Scientist: The target is a TIGR03618 family F420-dependent PPOX class oxidoreductase from Chloroflexota.

Target sequence: MSAKRLHDPAIRAFLERPRFATLSTVNADGAPFSAVVWYALEGDRILFNSADGRRWPANLRRDPRVAIMIEEGYNYVQIIGRVHIIDDQEAAQAQMAKITARYITKPEILAERIAEFKKQTRIGFELSPTAILTHGEPGVKRTVGGS

Starting minibinder: MSEDEFDEEEYQRFLAELQDALAEGMPMSPLQARVILSSKPTSKDELEELWEVLQTHMEIWESKRAEEESR

A model of the two together, with the target as the first chain:
């Protein structure tokens, strides 16, 4: 199943690099909405996080369907699935810190960013994949539409 | 239901800083750039989200340049 494909070494290697992703959610009127997000990979889940009061988190509370596209040039991994929401502030803040640490490696800057996030109410998300789509890249399996 | 209002001047400053960084060579995929530039925020929280994204891109870019210069 699609969640097991996150253990494919080529897919994991691509996803573990710290890069930005495009997240697609569904507005109240059914229209798609895209935003740039950060993410982390944990087990069979994709993690992402937002401050309260933004559009894509509100969309996900209403409709948990999501797609996330991680790309480098013409190479990509797209993950489609549904989210579980983490509203517990201690857990949501811990998730945000984990995500941020993938992107910010200088300890003093990381601590400053974490302190800034603690001034906000955060919402954590765990994406459970139902489909994984890939294209291109040396060393990555060329699998389209999953299997 | 009242959306938190955002500062129009702050949004214009965000756009200018993003465009200046891109012109100076900050890496950003065309898809990400188009997503960021294609929608005006509707609230203070959405503008804050845009600043979070730009700040993080710039921090990563500056870290890479500093490492390359120290080699």
């Amino acid at each position: 199943m699609s969640a097991k494909r996150l253990h494919d070494p080529a897919i994991r290697a691509f996803l573990e690099r710290p890069r930005f992703a495009t997240l697609s959610t569904v507005n109240a009127d059914g229209a798609p909405f895209s935003a740039v997000v950060w993410y982390a990979l944990e087990g069979d889940r994709i993690l992402f996080n937002s401050a309260d009061g933004r559009r894509w988190p509100a969309n996900l509370r209403r409709d948990p369907r999501v797609a996330i596209m991680i790309e480098e040039g013409y190479n990509y991994v797209q993950i489609i699935g549904r989210v579980h929401i983490i509203d517990d502030q201690e857990a949501a803040q811990a998730q945000m810190a984990k995500i941020t640490a993938r992107y910010i490696t200088k300890p003093e800057i990381l601590a400053e960013r974490i302190a800034e996030f603690k001034k906000q109410t955060r919402i954590g998300f765990e994406l459970s994949p139902t489909a994984i789509l890939t294209h291109g890249e040396p060393g990555v399996k060329r699998t389209v539409g999953g299997s | 239901m009242s959306e938190d209002e955002f500062d129009e001047e702050e949004y214009q400053r965000f756009l200018a800083e993003l465009q200046d960084a891109l012109a100076e060579g900050m890496p950003m995929s065309p898809l990400q750039a188009r997503v960021i530039l294609s929608s005006k925020p509707t609230s203070k929280d959405e503008l804050e989200e845009l600043w979070e994204v730009l700040q993080t891109h710039m921090e990563i870019w500056e870290s890479k340049r500093a490492e390359e210069e120290s080699r």

The structures and outcomes discussed here are a model's predictions, plausible but untested by experiment.

The first step is E46K+E48K, in the binder's third helix. E46 forms a salt bridge with target R55, while E48 only grazes target R54 and Q120. What happens?

Colleague: The variant is a poorer predicted binder, so the starting design remains the baseline. The pose shifts, and neither lysine holds a steady contact. Positive charges probably sit badly beside these arginines, though the two substitutions cannot be judged separately.

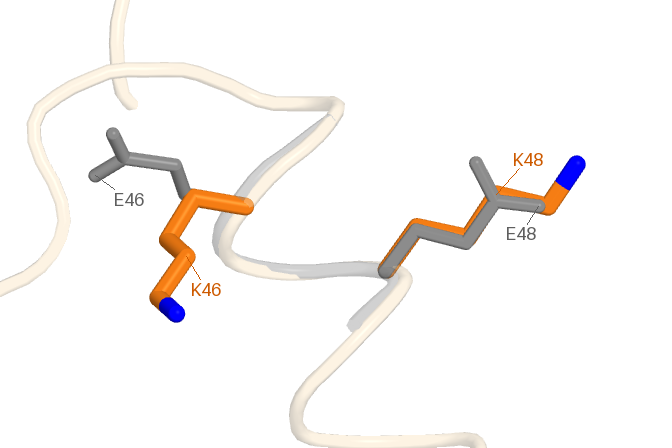
E46K+E48K, with the old binder laid onto the new pose and no target residue near enough to draw; close-ups show old side chains in gray, new ones in orange and target residues in blue. Dashes in these pictures mark polar contacts in a single prediction; some don't hold up in repeat predictions, and the text doesn't count them.

Scientist: Further along that helix, binder E59 rests against target I104 and pairs with target R113. What does E59G do?

Colleague: It gives a far poorer predicted binder and is dropped. The model finds no convincing pose. Glycine removes both the salt bridge and the packing, and its flexibility may also loosen the helix.

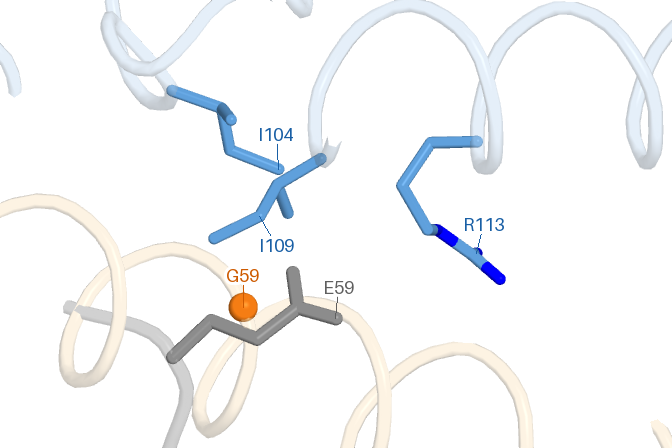
E59G, shown with target I104, I109 and R113.

Scientist: Next door, binder I60 lies against the target's F20 and Y103. How about I60M?

Colleague: That is a better predicted binder, and it becomes the baseline. Methionine keeps both aromatic neighbors and also reaches target P18. Its longer, flexible side chain seems to cover more of this hydrophobic patch.

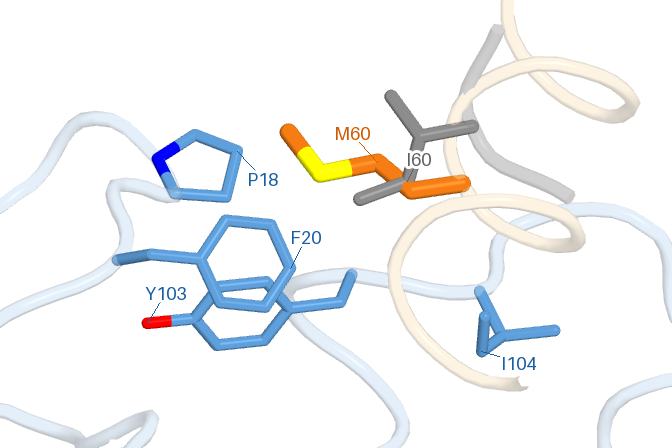
I60M, shown with target P18, F20, Y103 and I104.

Scientist: Binder T56, also in the third helix, nestles against target F20, W38 and Y103 and hydrogen bonds to target R113. What comes of T56Q?

Colleague: A much poorer predicted binder, so threonine stays. No reliable pose emerges. Glutamine can hydrogen bond too, but it is probably too long and polar for a spot among aromatic rings.

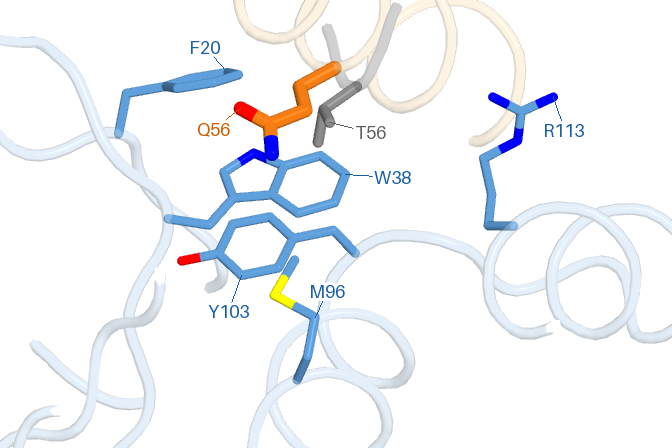
T56Q, shown with target F20, W38, M96, Y103 and R113.

Scientist: Now S29D+L31F. The binder's loop residue S29 hydrogen bonds to target E71, and L31, in the second helix, leans on the same glutamate.

Colleague: The pair makes a far poorer predicted binder and is set aside. The complex has no dependable arrangement. Aspartate would replace a hydrogen bond donor with a charge that repels E71, and phenylalanine may crowd the site. Either or both could be responsible.

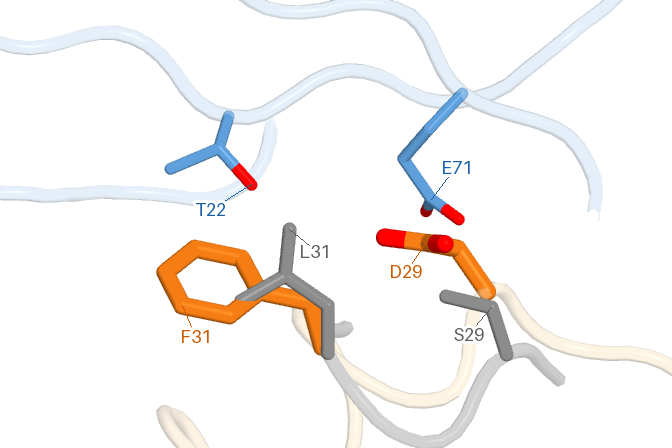
S29D+L31F laid onto the earlier design's pose, with target T22 and E71.

Scientist: In the baseline, binder E59 touches target I104, I109 and R113, keeping its salt bridge to the arginine. What about E59K?

Colleague: This is a much poorer predicted binder, and E59 is retained. The model cannot place the variant with confidence. Lysine suits a helix and has carbons to pack with, so this result and the glycine one together suggest that the negative charge facing R113 matters.

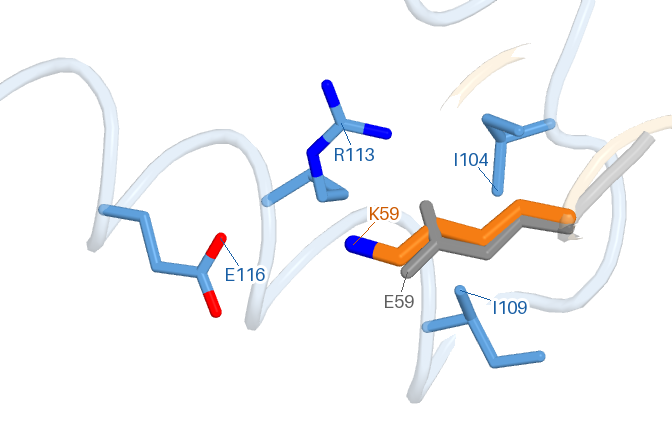
E59K laid onto the earlier design's pose, with target I104, I109, R113 and E116.

Scientist: Binder E52, in the third helix, forms salt bridges with target R54 and R122 and sits against target W38 and F117. How does E52K fare?

Colleague: It comes out a far poorer predicted binder, leaving the baseline as it is. There is no trustworthy pose to inspect, but lysine would bring a positive charge to the arginines, presumably turning attraction into repulsion.

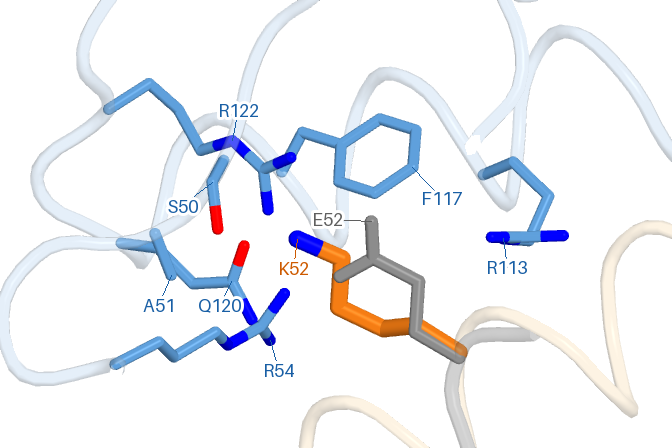
E52K laid onto the earlier design's pose, with target residues including R54, F117 and R122.

Scientist: In the binder's second helix, Q32 contacts target F20 and V36 and hydrogen bonds to target T22 and E71. What does Q32N change?

Colleague: The design becomes a better predicted binder, and N32 joins M60 in the baseline. Asparagine keeps the T22 bond and the V36 contact. It gives up E71 and hydrogen bonds to the backbone of F20 instead of packing on that residue. The shorter amide may simply fit this surface more closely.

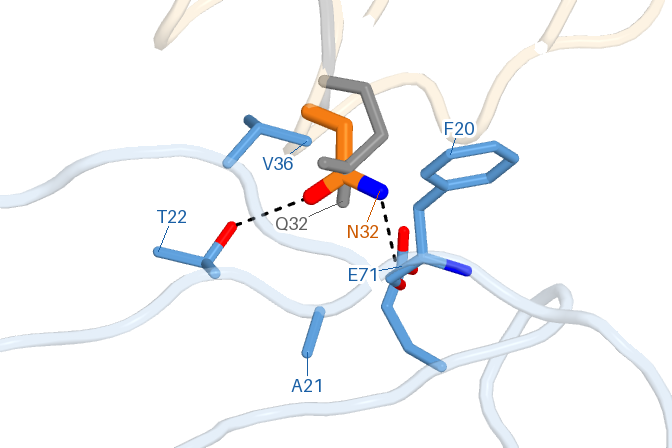
Q32N, shown with target F20, A21, T22, V36 and E71.

Scientist: Next is H57F+M60F, in the third helix. Binder H57 touches target F20, and binder M60 covers target P18, F20 and Y103.

Colleague: Together they yield a better predicted binder, and both are carried forward. F57 contacts F20 and also target V36, while F60 keeps methionine's partners. Hydrophobic rings plausibly suit this patch, though neither can take the credit alone.

Other contacts shift too. Binder Q55 and E67 gain hydrogen bonds to target E116 and T105, respectively, and binder N32 trades its F20 backbone bond for packing. Binder D45 loses a backbone hydrogen bond with target R54, and binder T56 leaves Y103.

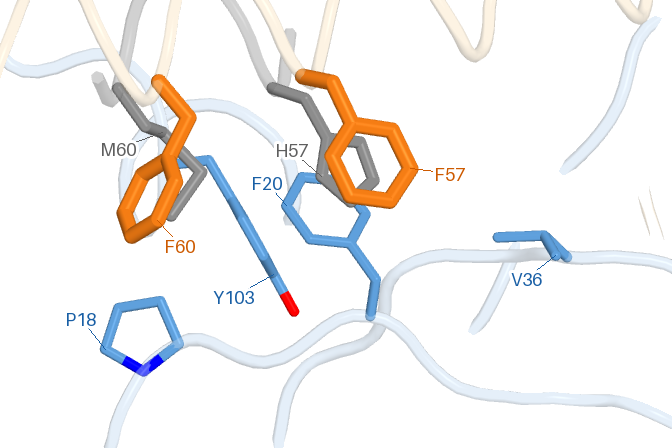
H57F+M60F, shown with target P18, F20, V36 and Y103.

Scientist: Earlier in that helix, binder E49 lies along target R54 and hydrogen bonds to target W56. What is the effect of E49D?

Colleague: It is about as good a predicted binder as the baseline, which keeps E49. Aspartate preserves both contacts and adds a salt bridge to R54 with no clear benefit. Either acid appears to serve.

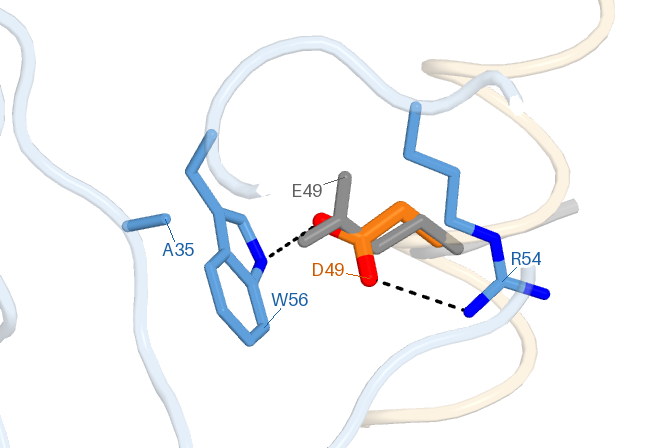
E49D, shown with target A35, R54 and W56.

Scientist: Binder E52 currently touches target W38 and bridges to target R54 and R122. What happens with E52I?

Colleague: The result is a much poorer predicted binder and is discarded. No credible pose is found. Isoleucine might pack against tryptophan, but it offers the arginines no countercharge. Since lysine also fares badly, the site seems to need the acid.

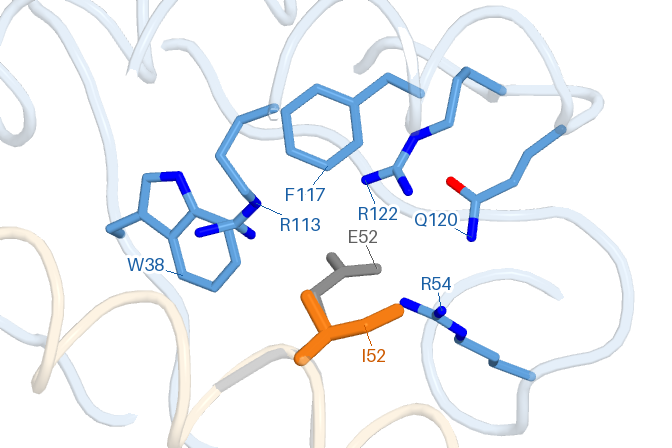
E52I laid onto the earlier design's pose, with target residues including W38, R54 and R122.

Scientist: What about R13K+E49D? Binder R13, in the first helix, has no lasting target contact, and E49 still meets target R54 and W56.

Colleague: That is neither a better nor a poorer predicted binder to any clear degree, so neither substitution is kept. K13 also makes no steady contact, and D49 repeats its earlier interactions, including the salt bridge. A conservative swap away from the interface would be expected to matter little.

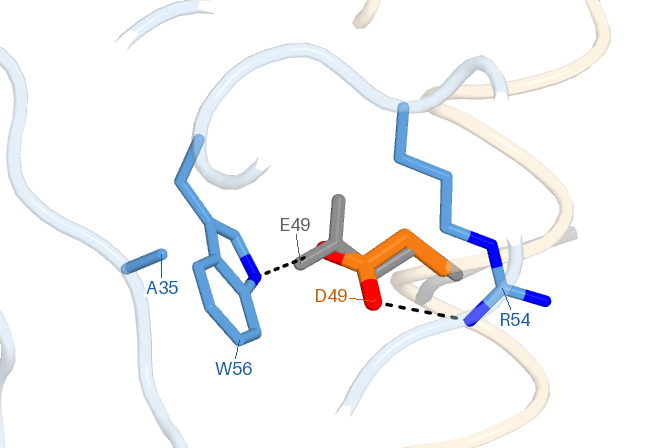
The E49D substitution of this step, shown with target A35, R54 and W56.

Scientist: Binder T42, in a loop, hydrogen bonds to target R55. How does T42D turn out?

Colleague: As a predicted binder it is roughly level with the baseline, and T42 stays. D42 forms a salt bridge with R55, but binder E46 loses its own and bonds to that arginine's backbone instead. The arginine apparently just changes partners.

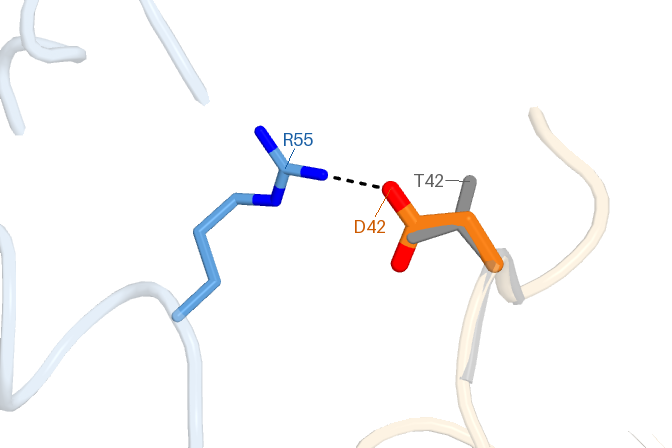
T42D, shown with target R55.

Scientist: Back in the second helix, binder L31 rests on target E71. And L31I?

Colleague: It makes a comparable predicted binder and is not adopted. Isoleucine touches E71 as leucine does, so a similar-sized aliphatic side chain seems acceptable. The hydrogen bond from binder Q55 to target E116 disappears, a change the local contacts do not explain.

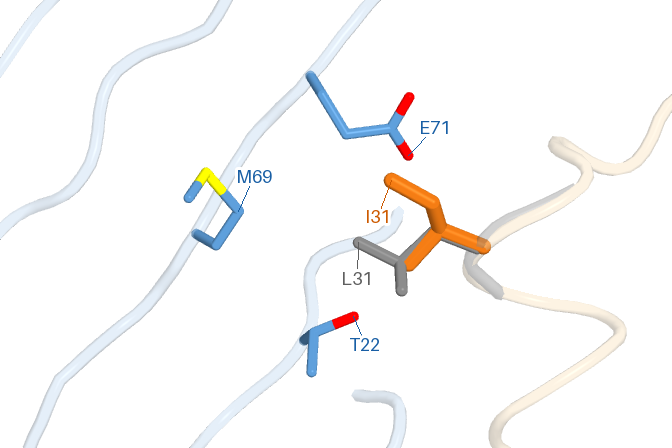
L31I, shown with target T22, M69 and E71.

Scientist: Beside it, binder N32 now sits against target F20 and V36. What does N32G do?

Colleague: That leaves a far poorer predicted binder, so asparagine remains. Glycine only brushes target T22, V36 and E71. Elsewhere, binder E52 loses its packing on target W38, binder E59 its packing on target R113, and binder Q55 its bond to target E116. Shortening glutamine to asparagine helps, but removing the side chain probably leaves a gap and may weaken the helix.

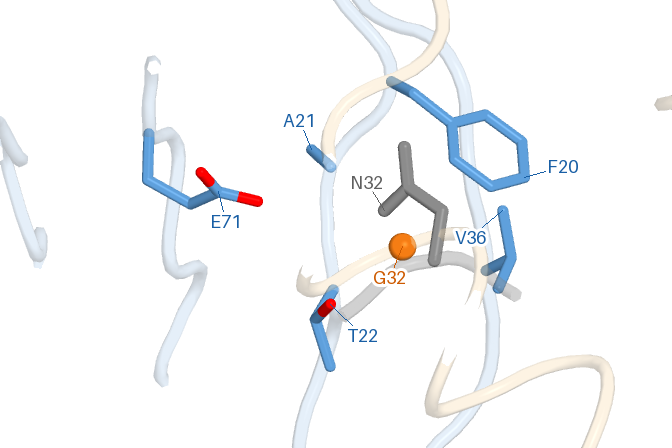
N32G, shown with target F20, A21, T22, V36 and E71.

Scientist: Then there is E52A+V53A, in the third helix. Binder E52 engages target W38, R54 and R122, and binder V53 contacts target V36.

Colleague: This too is a much poorer predicted binder, and the baseline stands. The model settles on no clear pose. Losing the acid could be enough, given the other substitutions at 52, so the importance of V53 remains open.

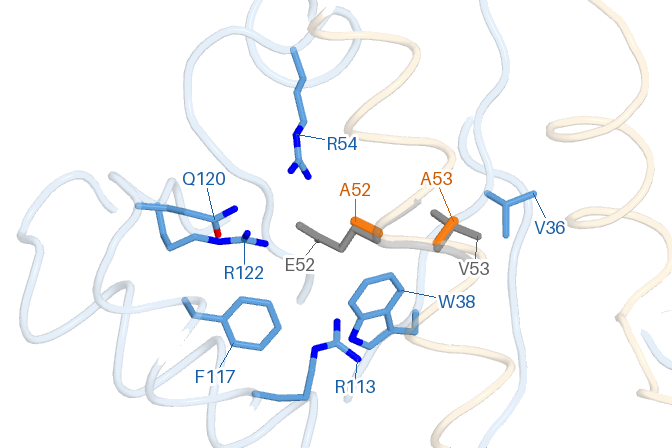
E52A+V53A laid onto the earlier design's pose, with target residues including V36, W38, R54 and R122.

Scientist: Which design is best overall?

Colleague: The one carrying Q32N+H57F+I60F relative to the start, with position 60 reached by way of methionine. It is a far better predicted binder than the starting design, and its interface is modelled with confidence.

Final sequence: MSEDEFDEEEYQRFLAELQDALAEGMPMSPLNARVILSSKPTSKDELEELWEVLQTFMEFWESKRAEEESR

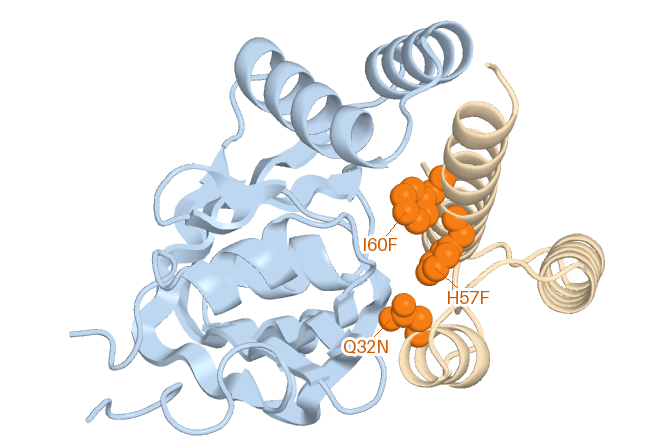
The whole final complex, with the target in pale blue, the binder in pale orange and side chains that differ from the start as orange spheres.

Scientist: So what does this target want from a binder?

Colleague: The predictions favor hydrophobic cover over the target's P18, F20, V36 and Y103, with acids facing the nearby arginines. On the binder, that means phenylalanines at 57 and 60, which are supported as a pair, glutamate at 52 for target R54 and R122, and glutamate at 59 for target R113. Compact polar side chains are preferred at 32 and 56, namely asparagine and threonine. Binder V35, I36 and V53 also lie on the target strand around V36, though none is tested alone.

There is latitude for either acid at binder position 49, threonine or aspartate at 42, and leucine or isoleucine at 31, but an added salt bridge need not improve predicted binding. The predictions argue against removing or reversing the charge at 52 or 59, glycine at 32 and glutamine at 56. They also disfavor paired lysines at 46 and 48, and aspartate at 29 combined with phenylalanine at 31 beside target E71.